Fitting an antibody to a YhcH/YjgK/YiaL family protein

A glutamate on a loop of our target, a YhcH/YjgK/YiaL family protein from Rikenellaceae, is held by the starting antibody Fv through both its backbone and its charged side chain. Every structure here is a model, and every effect on binding is an estimate that no experiment has checked.

Target sequence: MKQAFELIASTDWTTMEPGIHELDGKDIYVNVMERELKQKPDAKLEIHNEYIDIQVLIRGEEESFGWSERRELKKPLGEFSVENDIQLFDDVPQTYYTMRPGQFTVLFPEDGHAPMVGEGTVRKIIVKVRK

Starting Fv: VH: EVQLVESGGGLVQPGGSLRLSCAASGFTIYNISIHWVRQAPGKGLEWVARILPALKLIRYADSVKGRFTISADTSKNTAYLQMNSLRAEDTAVYYCAKFKGSKFSSDEDVWGQGTLVTVSS VL: DIQMTQSPSSLSASVGDRVTITCRASQDLLDDGEDYLAWYQQKPGKAPKLLIYWGDTLQSGVPSRFSGSGSGTDFTLTISSLQPEDFATYYCQQQLFSPYTFGQGTKVEIK

Structure prediction before any mutation:
Amino acid sequence: MKQAFELIASTDWTTMEPGIHELDGKDIYVNVMERELKQKPDAKLEIHNEYIDIQVLIRGEEESFGWSERRELKKPLGEFSVENDIQLFDDVPQTYYTMRPGQFTVLFPEDGHAPMVGEGTVRKIIVKVRK
Amino acid sequence: EVQLVESGGGLVQPGGSLRLSCAASGFTIYNISIHWVRQAPGKGLEWVARILPALKLIRYADSVKGRFTISADTSKNTAYLQMNSLRAEDTAVYYCAKFKGSKFSSDEDVWGQGTLVTVSS
Amino acid sequence: DIQMTQSPSSLSASVGDRVTITCRASQDLLDDGEDYLAWYQQKPGKAPKLLIYWGDTLQSGVPSRFSGSGSGTDFTLTISSLQPEDFATYYCQQQLFSPYTFGQGTKVEIK
Repeated sequence: MKQAFELIASTDWTTMEPGIHELDGKDIYVNVMERELKQKPDAKLEIHNEYIDIQVLIRGEEESFGWSERRELKKPLGEFSVENDIQLFDDVPQTYYTMRPGQFTVLFPEDGHAPMVGEGTVRKIIVKVRK
Repeated sequence: EVQLVESGGGLVQPGGSLRLSCAASGFTIYNISIHWVRQAPGKGLEWVARILPALKLIRYADSVKGRFTISADTSKNTAYLQMNSLRAEDTAVYYCAKFKGSKFSSDEDVWGQGTLVTVSS
Repeated sequence: DIQMTQSPSSLSASVGDRVTITCRASQDLLDDGEDYLAWYQQKPGKAPKLLIYWGDTLQSGVPSRFSGSGSGTDFTLTISSLQPEDFATYYCQQQLFSPYTFGQGTKVEIK
């Protein structure tokens, strides 16, 4: 965890090559993303088991996240994928919150989250840290 | 306008060494990955190595680990492949390449023309 | 390592035919909504040329008769109406995790 924040803070992500970069094997890797944001109905809640997410908005106006406590999720959209460390849900998020450039959120296995909500295109990173 | 140019190929005996260069123009290599990909005569493409200078990220195919070293001199905008303990199976055309990384990026997929390495006694 | 298996290894077809080439990955290539798979065309004596990236996205300047489909582990390159200039070898490549492996190639010959 501390190593991940040090790498995030010491690196200029604004011009970094998009894609997946294995920073410490598969124990810490980053996905540098440029994506068009989506509307609330298209942003599904997801959970992870193996990895903690550190999501950082790098460029754009803002990004909103749907959030729900994992134990409250009732409508799975398939089985948990061990290979991809993900399960999606059709539940309506309990709340939404918003990040601006330079802000980050830490999402643990207990955090159901629906990322990428909003308008326009953003650059963001998702740093995966193995528990 | 973007371009990668390989150089340094040639004939070398088994056990010998050779250094390939990959000079980039039209873009800066500091924040992007340069890959080496090789193709033996009449064979398919084989990924060899990757360097991303900004993250000090270096990766190798198992077939070359311990024998090949990829590096970059960002002041010259050039990547290198130092090939040691060469074997006959290393005979190939060596390409350097930049892969396309985003739907929303203006970056381009770029390959050099290739440089031939022949390992023969 | 992620193994990439192409089928067929070669084919012959006539101008105007619809051609399909398949590529199977030994692991799921989907990450955060995108498939990390590219299709390349290579003509003799030339460097590979990108046709399709992220599984289904046509590279700028590539004719619309080329298309990519599939997701996860199974991918298809389709040429809707084969032209004489499409005589080449085609490769898939996964770009998810190192080593960034290529399929063995599919040689397309014009009858």

That glutamate is target E17. Numbering runs sequentially along each chain, and antibody residues are marked heavy or light. Each step mutates the reference, the best design so far.

1. Problem: Heavy S33 hydrogen-bonds to target E17, heavy R50 forms a salt bridge with E17 and a hydrogen bond with H21, and light F97 rests on target I20, E22 and K26. How does a variant with heavy S33R, heavy R50G and light F97Y compare in predicted affinity? Solution: It falls far short of the reference, which stays. No reliable pose emerges. Disturbing both partners of E17 may be responsible, but the mutations cannot be judged separately.

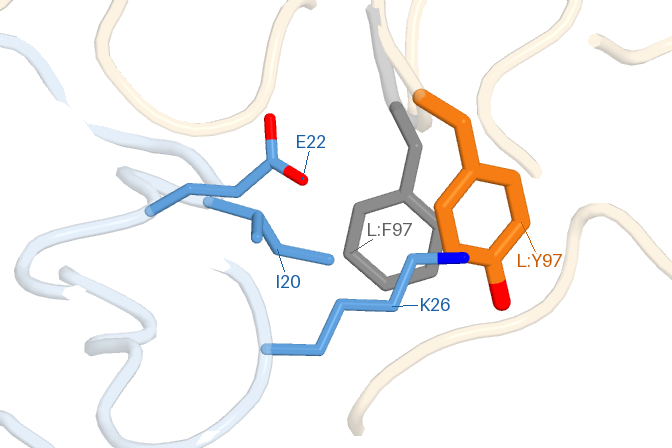
Light F97Y is overlaid on the earlier pose beside target I20, E22 and K26, with the old side chain gray, the new one orange and target residues blue. Throughout, dashed lines are the polar contacts of just the one model drawn; a bond that most other predictions lack is treated as absent in the text.

2. Problem: Light F97, in CDR-L3, lies against target I20, E22 and K26. If we keep only predicted improvements, does light F97W qualify? Solution: It qualifies; predicted binding goes up, and this becomes the reference. Tryptophan retains those neighbors and also reaches target Y29, so its broader ring probably covers more of the surface.

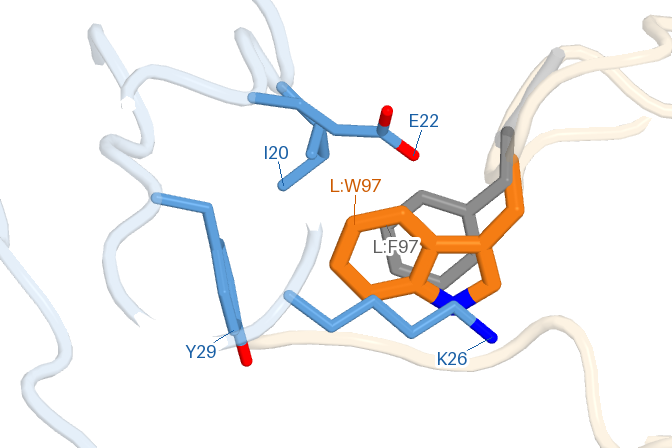
Light F97W is shown with target I20, E22, K26 and Y29.

3. Problem: Heavy L55, in CDR-H2, sits among target W13, M16, H21 and L23. Should heavy L55W be avoided? Solution: Yes, predicted binding drops, and we keep leucine. Tryptophan extends to target L7 and hydrogen-bonds to T11, but heavy A54 loses contact with target M16. The ring may be too bulky to settle here without displacing its own loop.

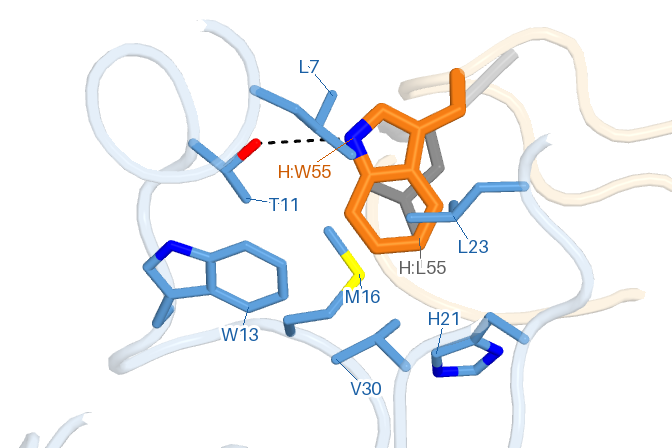
Heavy L55W is shown among target L7, T11, W13, M16, H21, L23 and V30.

4. Problem: Heavy I32 touches target E17, heavy L57 lies on target H21 and E22, and heavy G101 only grazes target P18. Is a variant with heavy I32Y, L57I and G101Y worse at binding? Solution: No, it is predicted to be better, and all three carry forward. Heavy Y32 stays on E17, heavy I57 keeps only H21, and heavy Y101 spreads across target E17, P18 and G19. Light D31 also switches its hydrogen bond from target N31 to Y29. Covering the loop with a ring is a plausible gain, though no mutation is isolated.

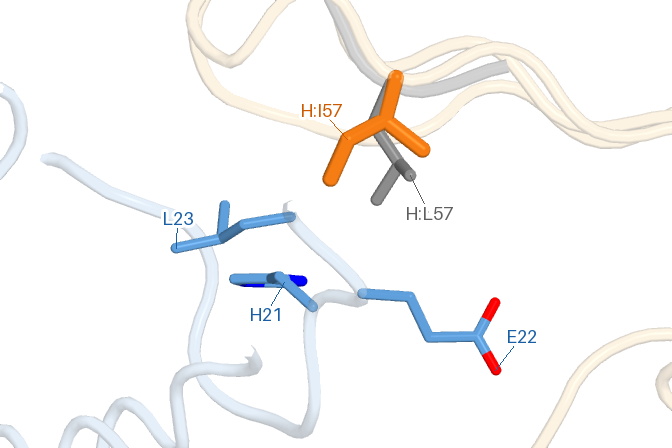
Heavy L57I is shown beside target H21, E22 and L23.

5. Problem: Heavy S33 hydrogen-bonds to target E17, heavy L52 leans on target M16 and H21, and light D31 bonds to target Y29. How do heavy S33F, heavy L52E and light D31T together stack up? Solution: Roughly level in predicted binding, so the reference stands. Heavy F33 keeps the backbone bond to E17 and lies against target E17, G19 and H21. Heavy E52 hydrogen-bonds to H21, while light T31 scarcely reaches target N31. Heavy R50 trades its links to E17 and H21 for a bond to the target I20 backbone. Gains and losses may cancel.

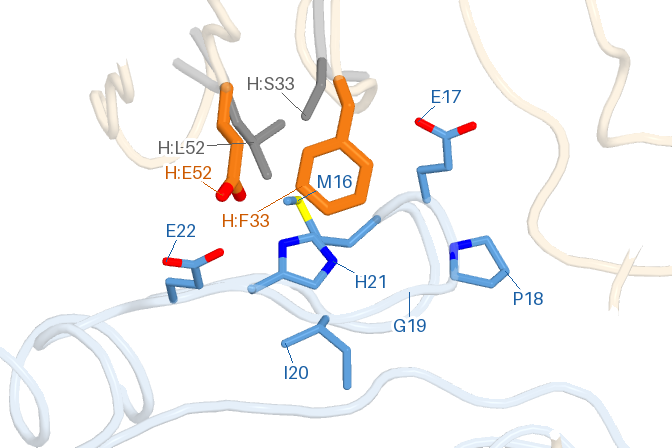
Heavy S33F and L52E are shown along the target stretch from M16 to E22.

6. Problem: Light Y36, in CDR-L1, contacts target I20 and hydrogen-bonds to target N31. Does light Y36W weaken the interaction? Solution: No, the modeled interaction is essentially unaffected, and tyrosine stays. Tryptophan gives up the hydrogen bond and lies against target G19 and I20, perhaps an even exchange of polar contact for packing.

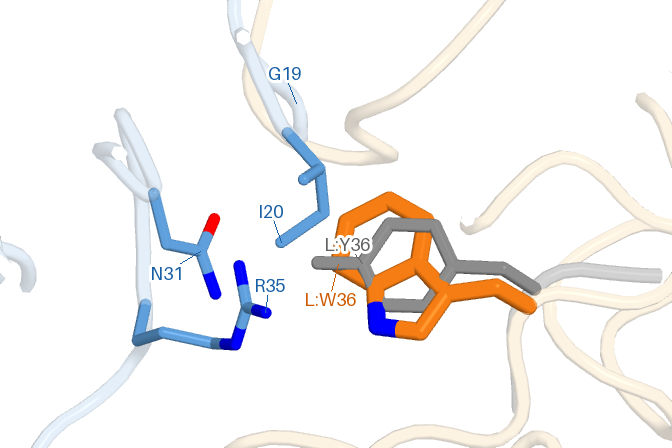
Light Y36W is shown with target G19, I20, N31 and R35.

7. Problem: Light S98 hydrogen-bonds to target E22 through both backbone and side chain. How does light S98T compare in affinity? Solution: Its predicted affinity closely matches the reference, so we keep serine. Threonine preserves the bonding and adds some packing against E22. The shared hydroxyl seems to do the job, with little return from the extra methyl.

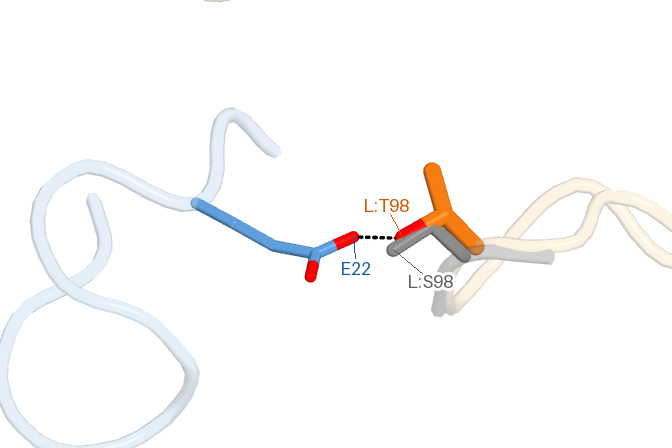
Light S98T is shown next to target E22.

8. Problem: Heavy L55 still nestles among target W13, M16, H21 and L23. Does heavy L55D earn a place as an improvement? Solution: It does not; predicted binding falls steeply. Aspartate touches M16 and hydrogen-bonds to H21, but leaves W13 and L23. Heavy R50 loses its links to target E17 and H21, and heavy L52 comes off H21. Putting a charge in a largely nonpolar patch is probably costly. Together with step 3, this suggests a preference for a medium-sized hydrophobic side chain.

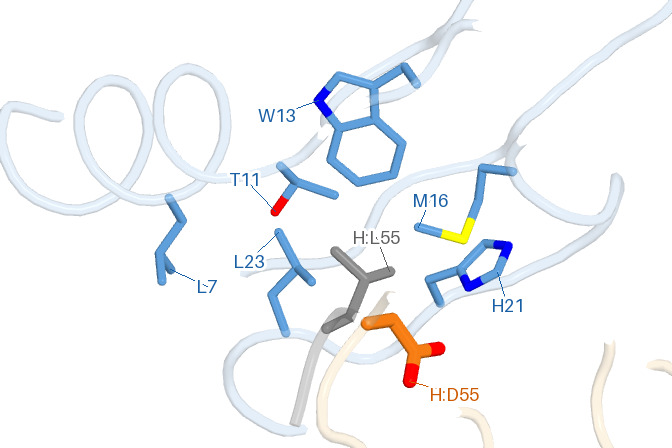
Heavy L55D is shown among target L7, T11, W13, M16, H21 and L23.

9. Problem: Heavy I57 rests against target H21. Should we steer clear of heavy I57S? Solution: Yes, computed binding declines, and isoleucine stays. Serine hydrogen-bonds to the target E22 backbone, but heavy R59 loses its own bond there, and heavy R50 loses its salt bridge to target E17. The small polar group apparently cannot replace a hydrocarbon cover over the histidine.

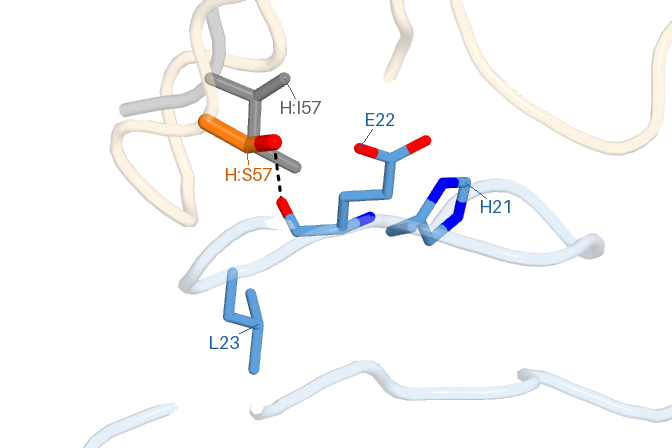
Heavy I57S is shown beside target H21, E22 and L23.

10. Problem: Heavy F104, in CDR-H3, lies across target E34, R35 and T121. Is heavy F104K the poorer binder? Solution: Yes, it is predicted to be worse, and we retain phenylalanine. Lysine makes a salt bridge with target E34, yet comes close to target R59 and R123, both positive. It also leaves R35 and T121, and heavy S102 loses its bond to E34. Repulsion and lost packing likely outweigh the new ion pair.

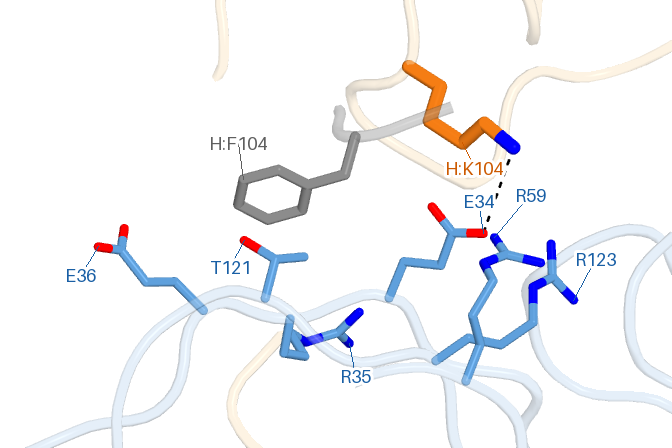
Heavy F104K is shown with target E34, R35, E36, R59, T121 and R123.

11. Problem: Heavy A54 touches target M16. Where does heavy A54V stand against the reference? Solution: Behind it in predicted binding, so alanine remains. Valine still touches M16, and heavy S105 gains a hydrogen bond to target E34. These contacts do not explain the decline; a branched side chain may simply suit this turn less well.

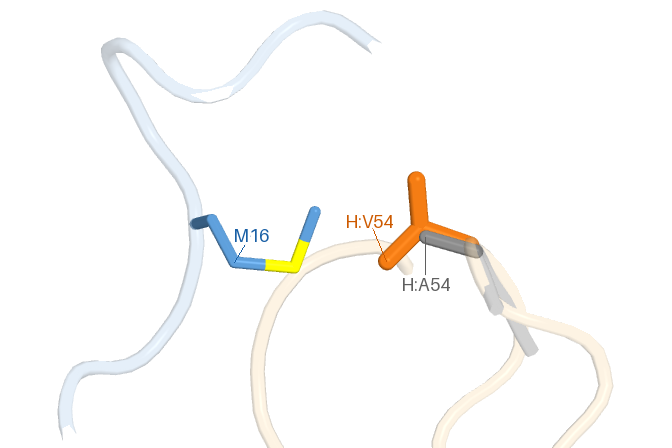
Heavy A54V is shown against target M16.

12. Problem: Light D31, in CDR-L1, hydrogen-bonds to target Y29. Does light D31M loosen the interaction? Solution: No, the modeled interaction tightens, giving us a new reference. Methionine settles against target I20 and Y29, light D32 gains contact with target M33, and light Y36 adds a hydrogen bond to target R35. A long nonpolar side chain probably suits this surface better than a carboxylate. The short threonine of step 5 hardly reached the target.

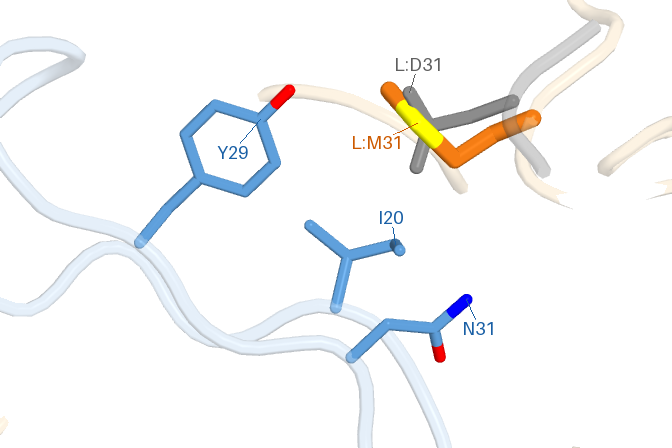
Light D31M is shown with target I20, Y29 and N31.

13. Problem: Heavy Y32 contacts target E17. Light D28 touches and hydrogen-bonds to target E83 and N84, while light L30 just brushes N84. How does affinity compare with heavy Y32F, light D28N and light L30I? Solution: The prediction is close to the reference, which stays. Heavy F32 and light I30 repeat the old contacts. Light N28 drops the bond to N84, and light Y100 loses one to target E22. These conservative changes seem to leave the main packing intact.

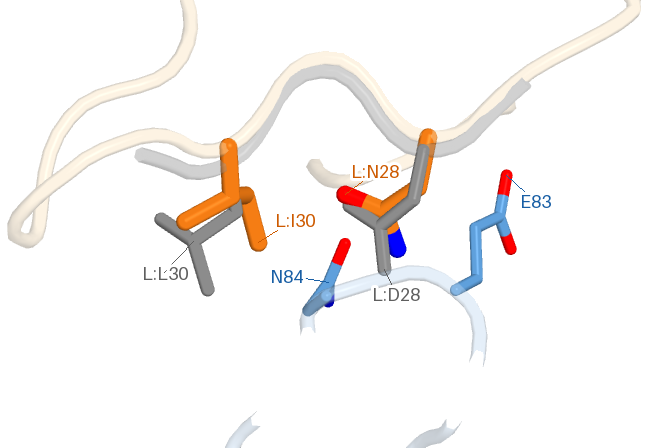
Light D28N and L30I are shown beside target E83 and N84.

14. Problem: Heavy S33 hydrogen-bonds to target E17. Heavy S102 touches target P18 and, like heavy S105, bonds to target E34. Do heavy S33Y, S102K and S105N together qualify as an improvement? Solution: They do not; predicted binding drops sharply, and the serines stay. Without a trustworthy pose, we cannot read new contacts. Enlarging all three may crowd the interface, but step 5 accommodated a ring at heavy 33, so size there is not a sufficient explanation.

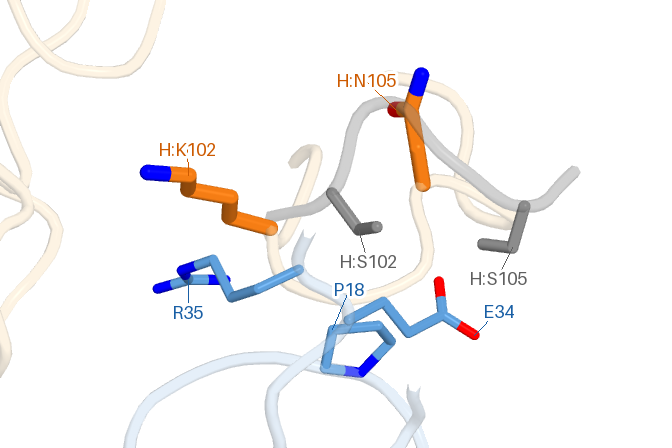
Heavy S102K and S105N are overlaid on the earlier pose near target P18, E34 and R35.

15. Problem: Heavy N31, in CDR-H1, touches and hydrogen-bonds to target T15, and pairs backbone to backbone with target E17. Should heavy N31T be avoided? Solution: Not necessarily; it is predicted to be neutral, though we do not adopt it. Threonine bonds to the T15 backbone, touches target M16 and preserves the E17 pairing, while light Y100 lets go of target E22. The backbone pairing, available to either residue, may explain the tolerance.

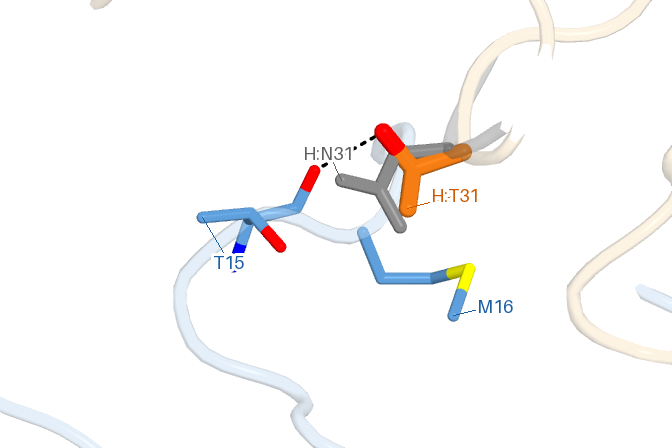
Heavy N31T is shown with target T15 and M16.

16. Problem: Light E34 makes only glancing contact with target R35. Does light E34D bind worse? Solution: No, the two are comparable in the model, and the reference holds. Aspartate forms a salt bridge with R35, while the bond from light Y100 to target E22 disappears. An ion pair at the edge may gain little over contact with water.

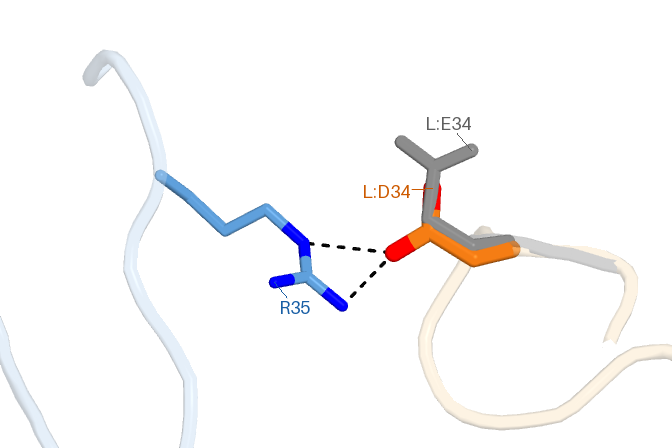
Light E34D is shown beside target R35.

17. Problem: Light D28 lies against target E83 and N84, bonding to E83 through its own backbone and also to N84. How does light D28Y measure up? Solution: About level in predicted binding, so aspartate stays. Tyrosine keeps the packing and backbone bond, while the N84 bond goes, as does light Y100's bond to target E22. As in step 13, the side chain here seems to matter little.

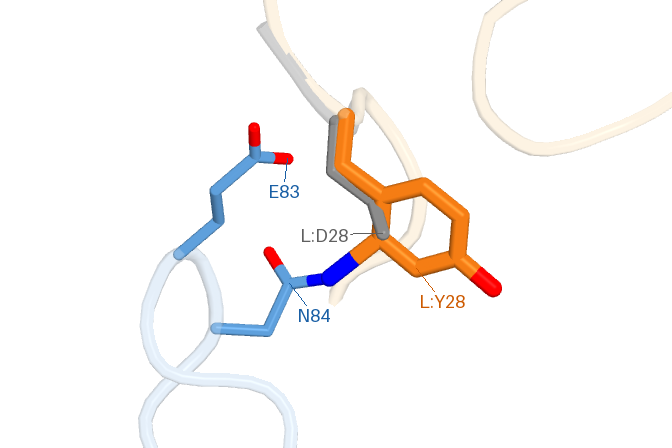
Light D28Y is shown with target E83 and N84.

The best design overall comes from step 12. It carries heavy I32Y, L57I and G101Y with light D31M and F97W, has a confidently modeled interface, and is predicted to bind far better than the start.

Final Fv: VH: EVQLVESGGGLVQPGGSLRLSCAASGFTIYNYSIHWVRQAPGKGLEWVARILPALKIIRYADSVKGRFTISADTSKNTAYLQMNSLRAEDTAVYYCAKFKYSKFSSDEDVWGQGTLVTVSS VL: DIQMTQSPSSLSASVGDRVTITCRASQDLLMDGEDYLAWYQQKPGKAPKLLIYWGDTLQSGVPSRFSGSGSGTDFTLTISSLQPEDFATYYCQQQLWSPYTFGQGTKVEIK

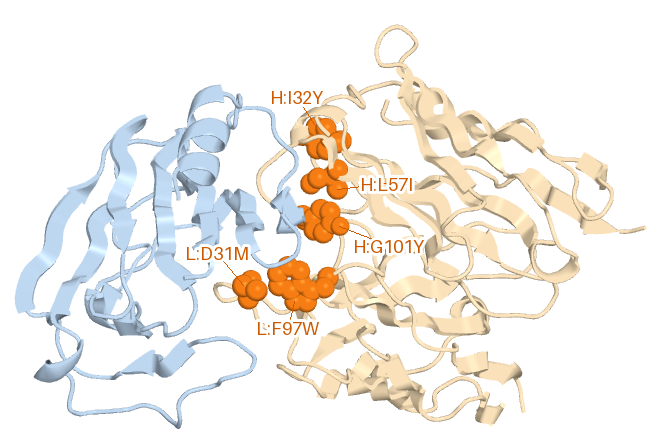
The final complex is shown with the target pale blue, the binder pale orange and side chains that differ from the start as orange spheres.

What does this target want? The predictions favor nonpolar cover over target I20 and Y29, from tryptophan at light 97 and methionine at light 31. They favor leucine at heavy 55 in the patch formed by target W13, M16, H21 and L23, with alanine at heavy 54 and a hydrophobic side chain at heavy 57. Phenylalanine at heavy 104 suits the surface around target E34 and R35.

Around target E17, the favored design pairs backbone hydrogen bonds and heavy S33 and R50 with rings at heavy 32 and 101, although those rings are supported only as part of a combination. Hydroxyls at heavy 102 and 105 meet target E34, and one at light 98 meets target E22. Light 28, 34 and 36 and heavy 31 tolerate the alternatives tried.

The predictions argue against tryptophan or aspartate at heavy 55, valine at heavy 54, serine at heavy 57 and lysine at heavy 104, and they urge caution in replacing several polar partners of target E17 and E34 at once. A new hydrogen bond or salt bridge is not enough reason to give up well-fitted packing.